Engineer: The target is the Co-chaperone DjlA N-terminal domain-containing protein from Bacteria candidate phyla, possibly just one domain of it.

Target sequence: MSSKLPAALGRTYLRCLILMARADGKILPEEIDFINAQAELLGLEERVLWAEVPNDLSFVEAAAVSPETALQIIKDCIFLANADGEYSPNERELLELLCARLGIRQEAFERLEARLIGLWRLIDRMRETYRPPADQNKGDRDRAGRPPRS

Starting minibinder: KKKKKRKKSDDDDWASLRKLFFDLLIAVRRVRAAENAEEAVEAVRSFLPSISPEFLSPDVKLLILIVFFLFGDDNHPYAPVIFEVLSDFVYR

All structures and binding outcomes here are computed, not measured.

How is the binder with p.Ser16Pro and p.Ile66Phe predicted to bind, compared with the starting design?

Analyst: More tightly, so it becomes the current lead. Position 16 has no steady target contact either way. In helix 3, Phe66 reaches the target's Leu119 and Leu122, which Ile66 did not. Covering those hydrophobic residues plausibly helps, but the pose also shifts, and neither change is isolated.

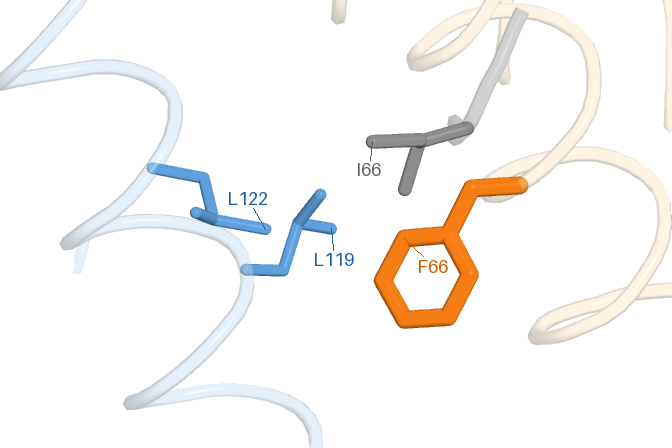
Close-up of p.Ile66Phe by target Leu119 and Leu122, with the old side chain gray, the new one orange and target residues blue. These views use one predicted model apiece and draw its polar contacts as dashes; the discussion ignores those that don't recur across predictions.

Engineer: Does adding p.Asp13Glu and p.Arg18Pro outperform the current lead?

Analyst: No, it is predicted to underperform badly. Position 13 loses only a glancing contact. Arg18, in helix 1, forms a salt bridge with target Glu30 and lies against Leu28 and Ala83; Pro18 meets Trp120 and Arg127 instead. Proline cannot pair with an acid and may distort the helix.

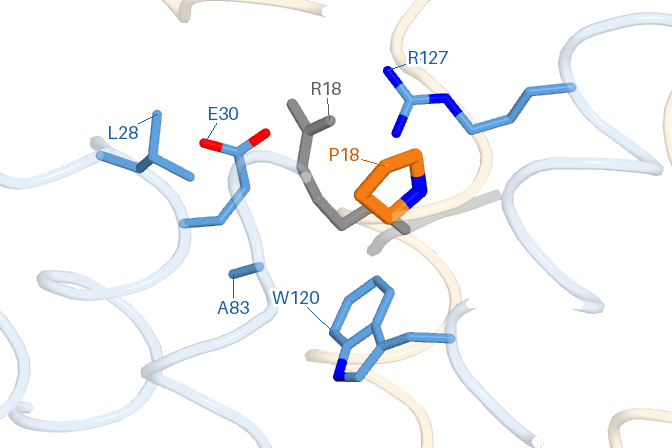
p.Arg18Pro with target Leu28, Glu30, Ala83, Trp120 and Arg127.

Engineer: Does predicted binding get worse or better with p.Asp11Arg and p.Glu54Lys?

Analyst: Most likely neither, so the lead stays. Both are loop positions: 11 loses a faint contact with target Asp84, and 54 grazes Tyr130 before and after. Such marginal sites seem to tolerate reversed charges.

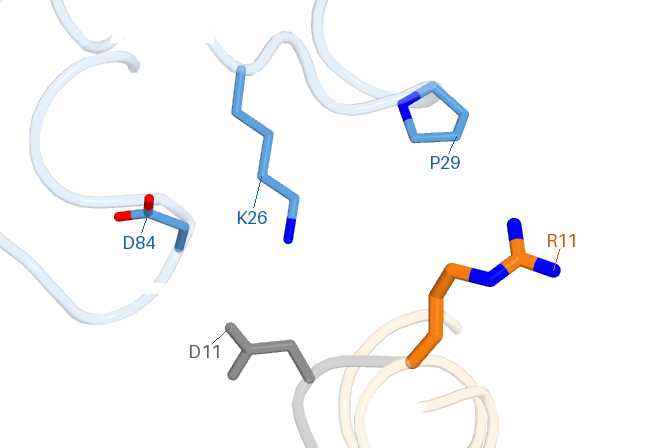
p.Asp11Arg near target Lys26, Pro29 and Asp84.

Engineer: Could p.Asp10Ile and p.Ala33Arg give the binder a tighter hold?

Analyst: No, the modelled hold is looser. Loop position 10 has no steady contact in either form. Arg33, in helix 1, rests on target Leu41 as Ala33 does, but the pose moves. A long, charged side chain may suit that hydrophobic spot poorly.

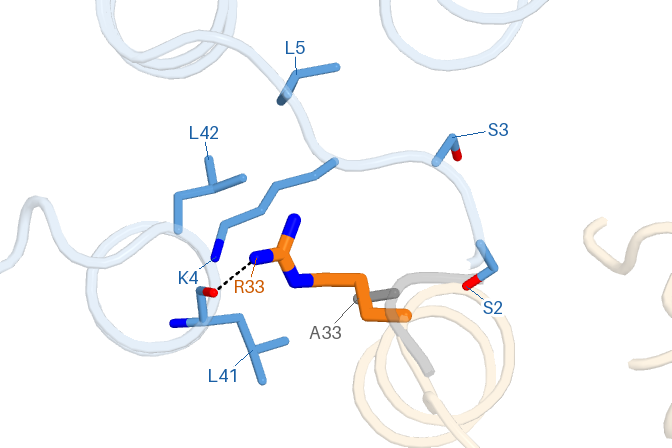
p.Ala33Arg with target Ser2 to Leu5, Leu41 and Leu42.

Engineer: Describe how the variant with p.Ser9Leu and p.Phe66Tyr binds.

Analyst: It is predicted to bind more tightly and becomes the current lead. Loop position 9 loses a slight touch on target Arg146, while Tyr66 keeps Leu119 but gives up Leu122. In the shifted pose, binder Asp59 meets target Met126, and binder Arg6 leaves the like-charged target Arg127. The changed residues' own contacts don't explain the gain.

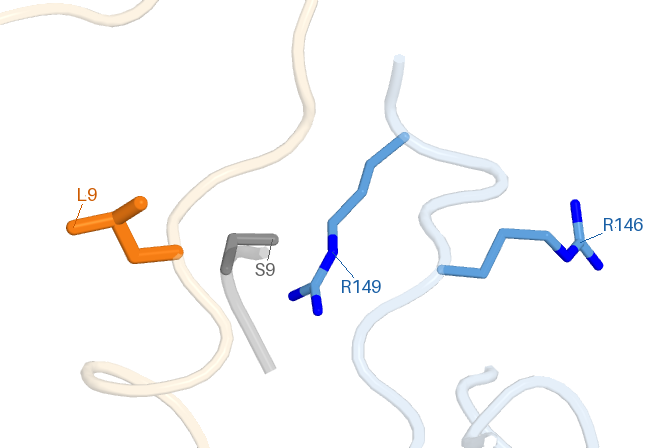
p.Ser9Leu near target Arg146 and Arg149.

Engineer: Is it correct that p.Phe22Ser with p.Ser57Met outperforms this lead?

Analyst: Incorrect; predicted binding is far weaker. Phe22, in helix 1, nestles among target Glu30, Glu31, Phe34, Phe79, Leu80, Ala83 and Trp120, whereas serine only brushes the two phenylalanines. Loop position 57 merely loses a faint contact with Tyr130, so the emptied pocket is the likelier cause.

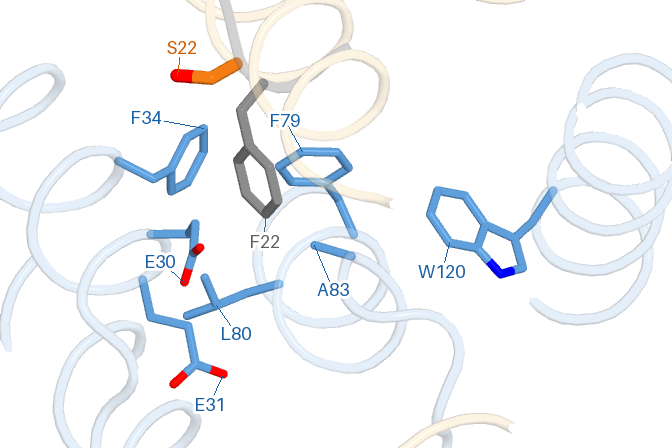
p.Phe22Ser among target Glu30, Glu31, Phe34, Phe79, Leu80, Ala83 and Trp120.

Engineer: Which way does binding go with p.Arg32Glu and p.Leu63Gln?

Analyst: Worse, by the predictions. Arg32, in helix 1, hydrogen-bonds to target Gln72, which Glu32 hardly reaches. Leu63, in helix 3, covers target Leu122, Ile123 and Met126, while polar Gln63 keeps only Leu122. Either loss could be responsible.

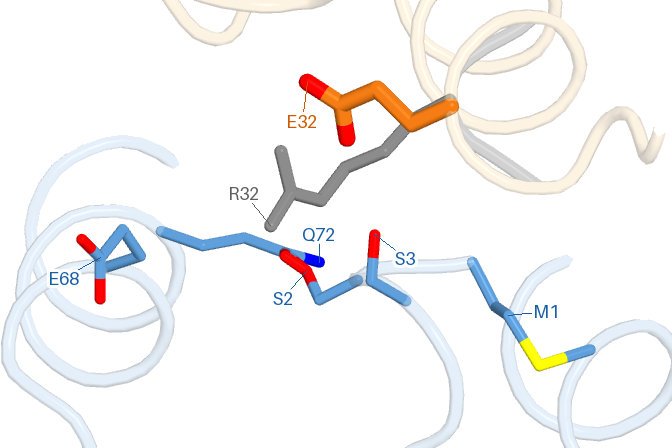
p.Arg32Glu with target Met1, Ser2, Ser3, Glu68 and Gln72.

Engineer: Could p.Leu25Phe and p.Arg29His tighten the grip?

Analyst: No, a looser grip is expected. Both lie in helix 1. Phe25 keeps target Phe79 but trades Phe34 for Leu119. His29 makes a hydrogen bond to target Asp76 where Arg29 has a salt bridge, and loses Gln72. Binder Leu63 also slips off target Leu122 and Ile123, suggesting that the pair unsettles the wider fit.

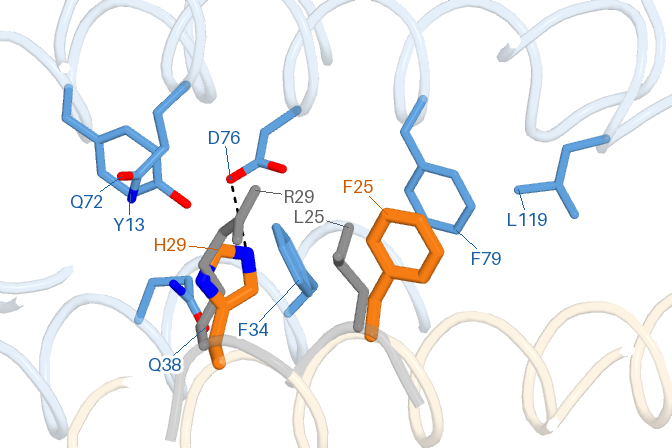
p.Arg29His and p.Leu25Phe with target Tyr13, Phe34, Gln38, Gln72, Asp76, Phe79 and Leu119.

Engineer: How does the variant with p.Arg18Glu and p.Lys19His compare with the current lead?

Analyst: It is predicted to bind far more weakly, with no reliable placement on the target. In the lead, both binder residues touch target Glu30. Replacing Arg18's salt-bridging charge with an acid probably brings repulsion, though His19 may contribute.

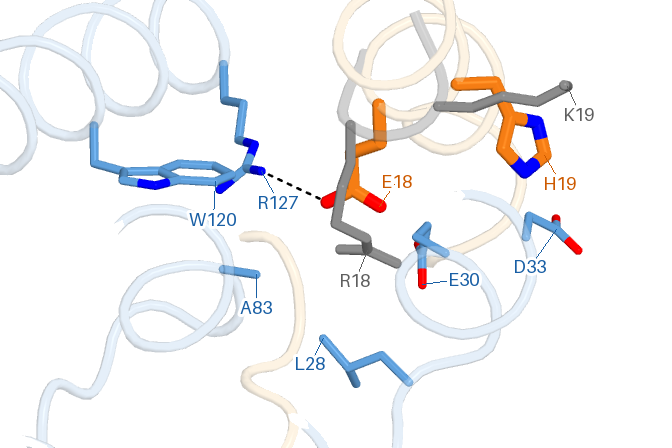
p.Arg18Glu and p.Lys19His with target Leu28, Glu30, Asp33, Ala83, Trp120 and Arg127.

Engineer: Do p.Phe21Thr and p.Arg30Lys together beat the current lead?

Analyst: No, they underperform in the prediction. In helix 1, Thr21 keeps Phe21's contact with target Ile123 and adds Phe79, while Lys30 retains Leu41. The pose shifts, taking binder Arg18 off target Ala83. Threonine may offer too little hydrophobic bulk, but the contacts don't settle it.

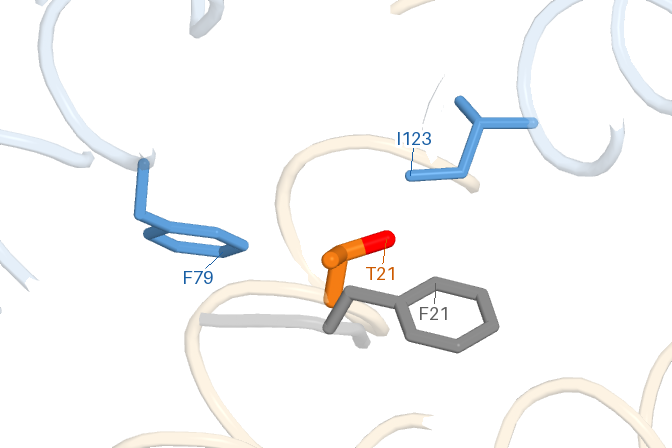
p.Phe21Thr with target Phe79 and Ile123.

Engineer: Is binding worse or better with p.Asp10Glu and p.Phe22His?

Analyst: Most likely far worse, and the model finds no dependable binding arrangement. Asp10 has no steady contact to lose, which points to Phe22's pocket. Histidine retains a ring but is smaller and more polar, so this site seems to need more than aromaticity.

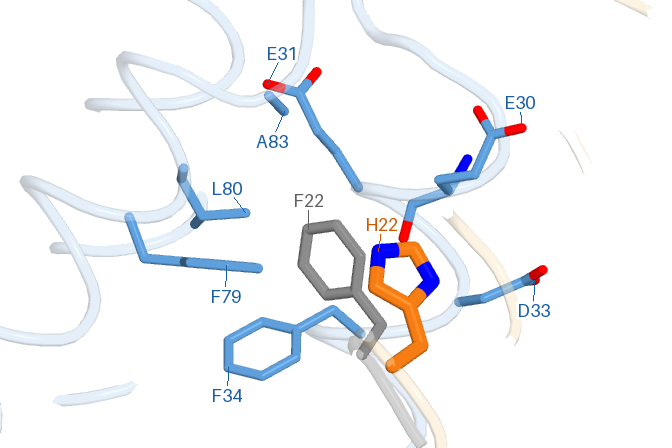
p.Phe22His with target Glu30, Glu31, Asp33, Phe34, Phe79, Leu80 and Ala83.

Engineer: Could p.Phe21Leu and p.Phe71Lys strengthen the hold?

Analyst: No, the computed hold is much looser. Leu21 keeps target Ile123 and adds Phe79 and Trp120. Phe71, in helix 3, lies against target Lys75, Phe79 and Leu116; Lys71 gives that up and puts a positive charge beside Lys75. Lost packing and repulsion there probably dominate, although Leu21 may share the blame.

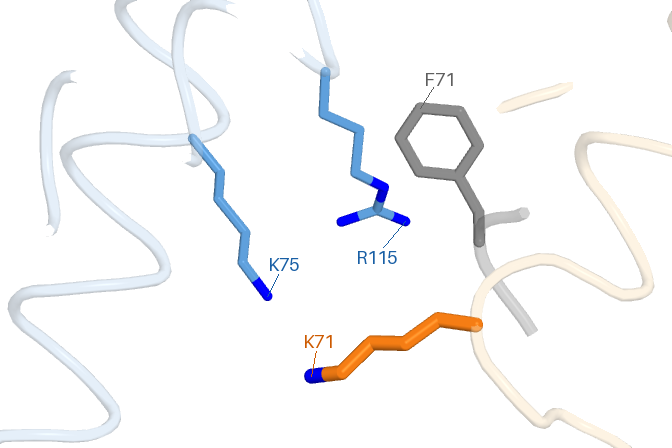
p.Phe71Lys near target Lys75 and Arg115, with the old binder laid onto the new pose.

Engineer: Describe the binding with p.Lys7Arg and p.Ala33Ser.

Analyst: It is predicted to be weaker than the lead's. Loop position 7 makes no steady contact either way. Ala33 touches target Leu41 and has a backbone hydrogen bond to Ser2, and Ser33 loses both. Together with the arginine step, this suggests that position 33 prefers something small and nonpolar.

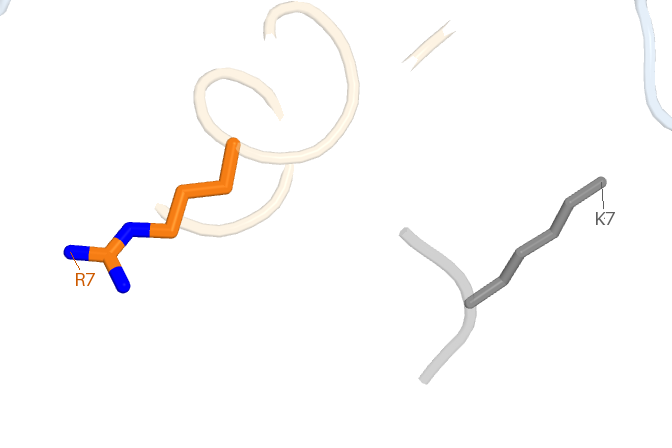
p.Lys7Arg, with the old binder laid onto the new pose and no target residue close enough to draw.

Engineer: Is it correct that p.Ile26Lys with p.Val60Met outperforms the current lead?

Analyst: Correct, in the prediction, and it takes over as lead. In helix 1, Lys26 keeps Ile26's contacts with target Phe34 and Ala37 and adds a salt bridge to Asp33. Lysine's carbon chain can pack while its tip pairs with the acid. In helix 3, the longer Met60 settles against target Met126, which valine only grazes. Both may help, despite binder Asp23 now sitting near target Asp33.

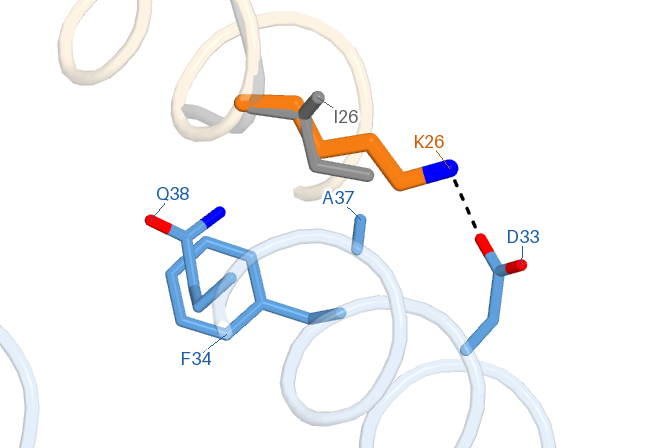
p.Ile26Lys with target Asp33, Phe34, Ala37 and Gln38.

Engineer: Do p.Ala15Ile and p.Phe55Met make binding worse or better?

Analyst: Worse, most likely. Position 15, in helix 1, skims target Glu30 either way. The loop residue Phe55 lies against target Tyr130, while Met55 scarcely reaches it. Losing that ring-to-ring contact is a plausible cause.

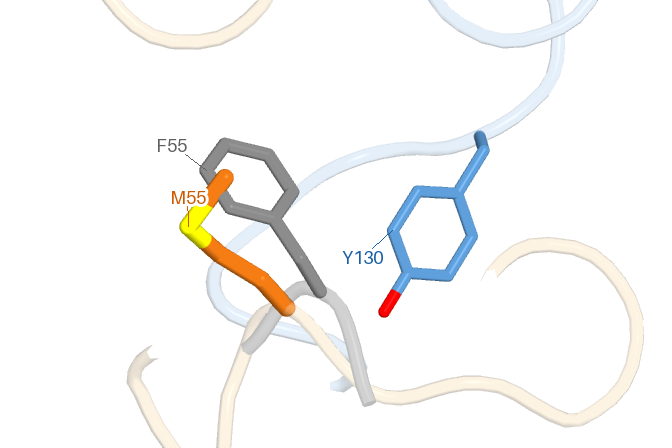
p.Phe55Met beside target Tyr130.

Engineer: Could p.Lys5Ala and p.Phe21Ala give a tighter hold?

Analyst: No, a looser one is predicted. Loop position 5 has no steady contact before or after. Ala21 touches target Phe79 but loses Phe21's contact with Ile123. Every variant with a smaller residue at 21 fares worse, hinting that the large ring matters, though each carries a second change.

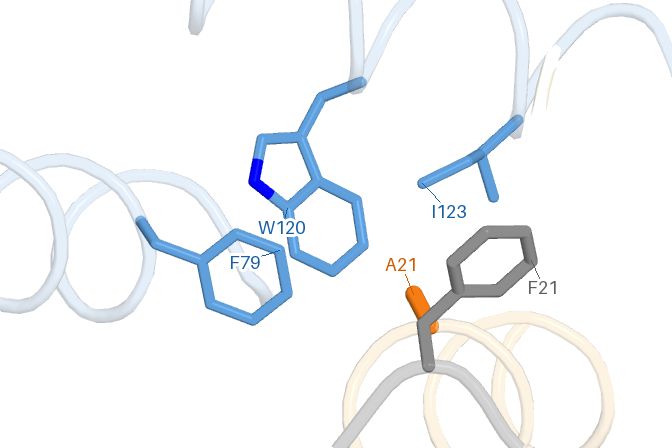
p.Phe21Ala with target Phe79, Trp120 and Ile123.

Engineer: Which design comes out best overall?

Analyst: The lead from the p.Ile26Lys and p.Val60Met step, which also carries p.Ser9Leu, p.Ser16Pro and p.Ile66Tyr relative to the start. It is predicted to bind far better than the starting design, with a confidently modelled interface.

Final sequence: KKKKKRKKLDDDDWAPLRKLFFDLLKAVRRVRAAENAEEAVEAVRSFLPSISPEFLSPDMKLLILYVFFLFGDDNHPYAPVIFEVLSDFVYR

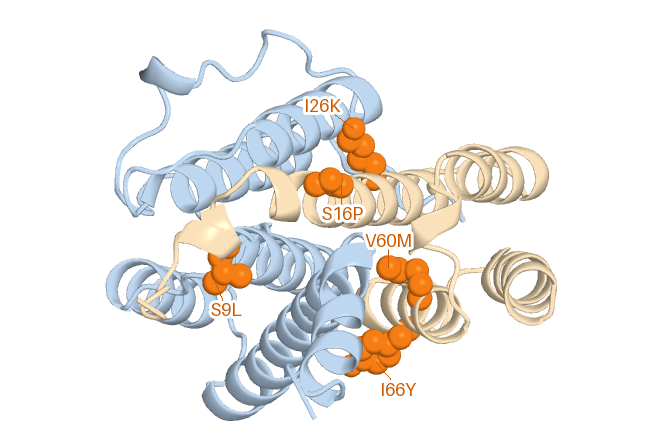
The final complex, with the target pale blue, the binder pale orange and side chains that differ from the start as orange spheres.

Engineer: What does this target want from a binder?

Analyst: The predictions favor a hydrophobic core flanked by matched charges, though the paired changes leave each residue's role an inference. On helix 1, Phe22 fills the pocket around target Phe34, Phe79 and Leu80, supported by Phe21 and Leu25. Binder Arg18, Lys26, Arg29 and Arg32 pair with target Glu30, Asp33, Asp76 and Glu68, respectively, and small Ala33 fits against Leu41.

On helix 3, they favor nonpolar Met60, Leu63 and Phe71 against the target surface running from Met126 to Leu116, along with the loop's Phe55 against Tyr130.

They disfavor small or polar residues in that core, acid or proline at binder position 18, serine or arginine at 33, and a positive charge at 71, beside target Lys75.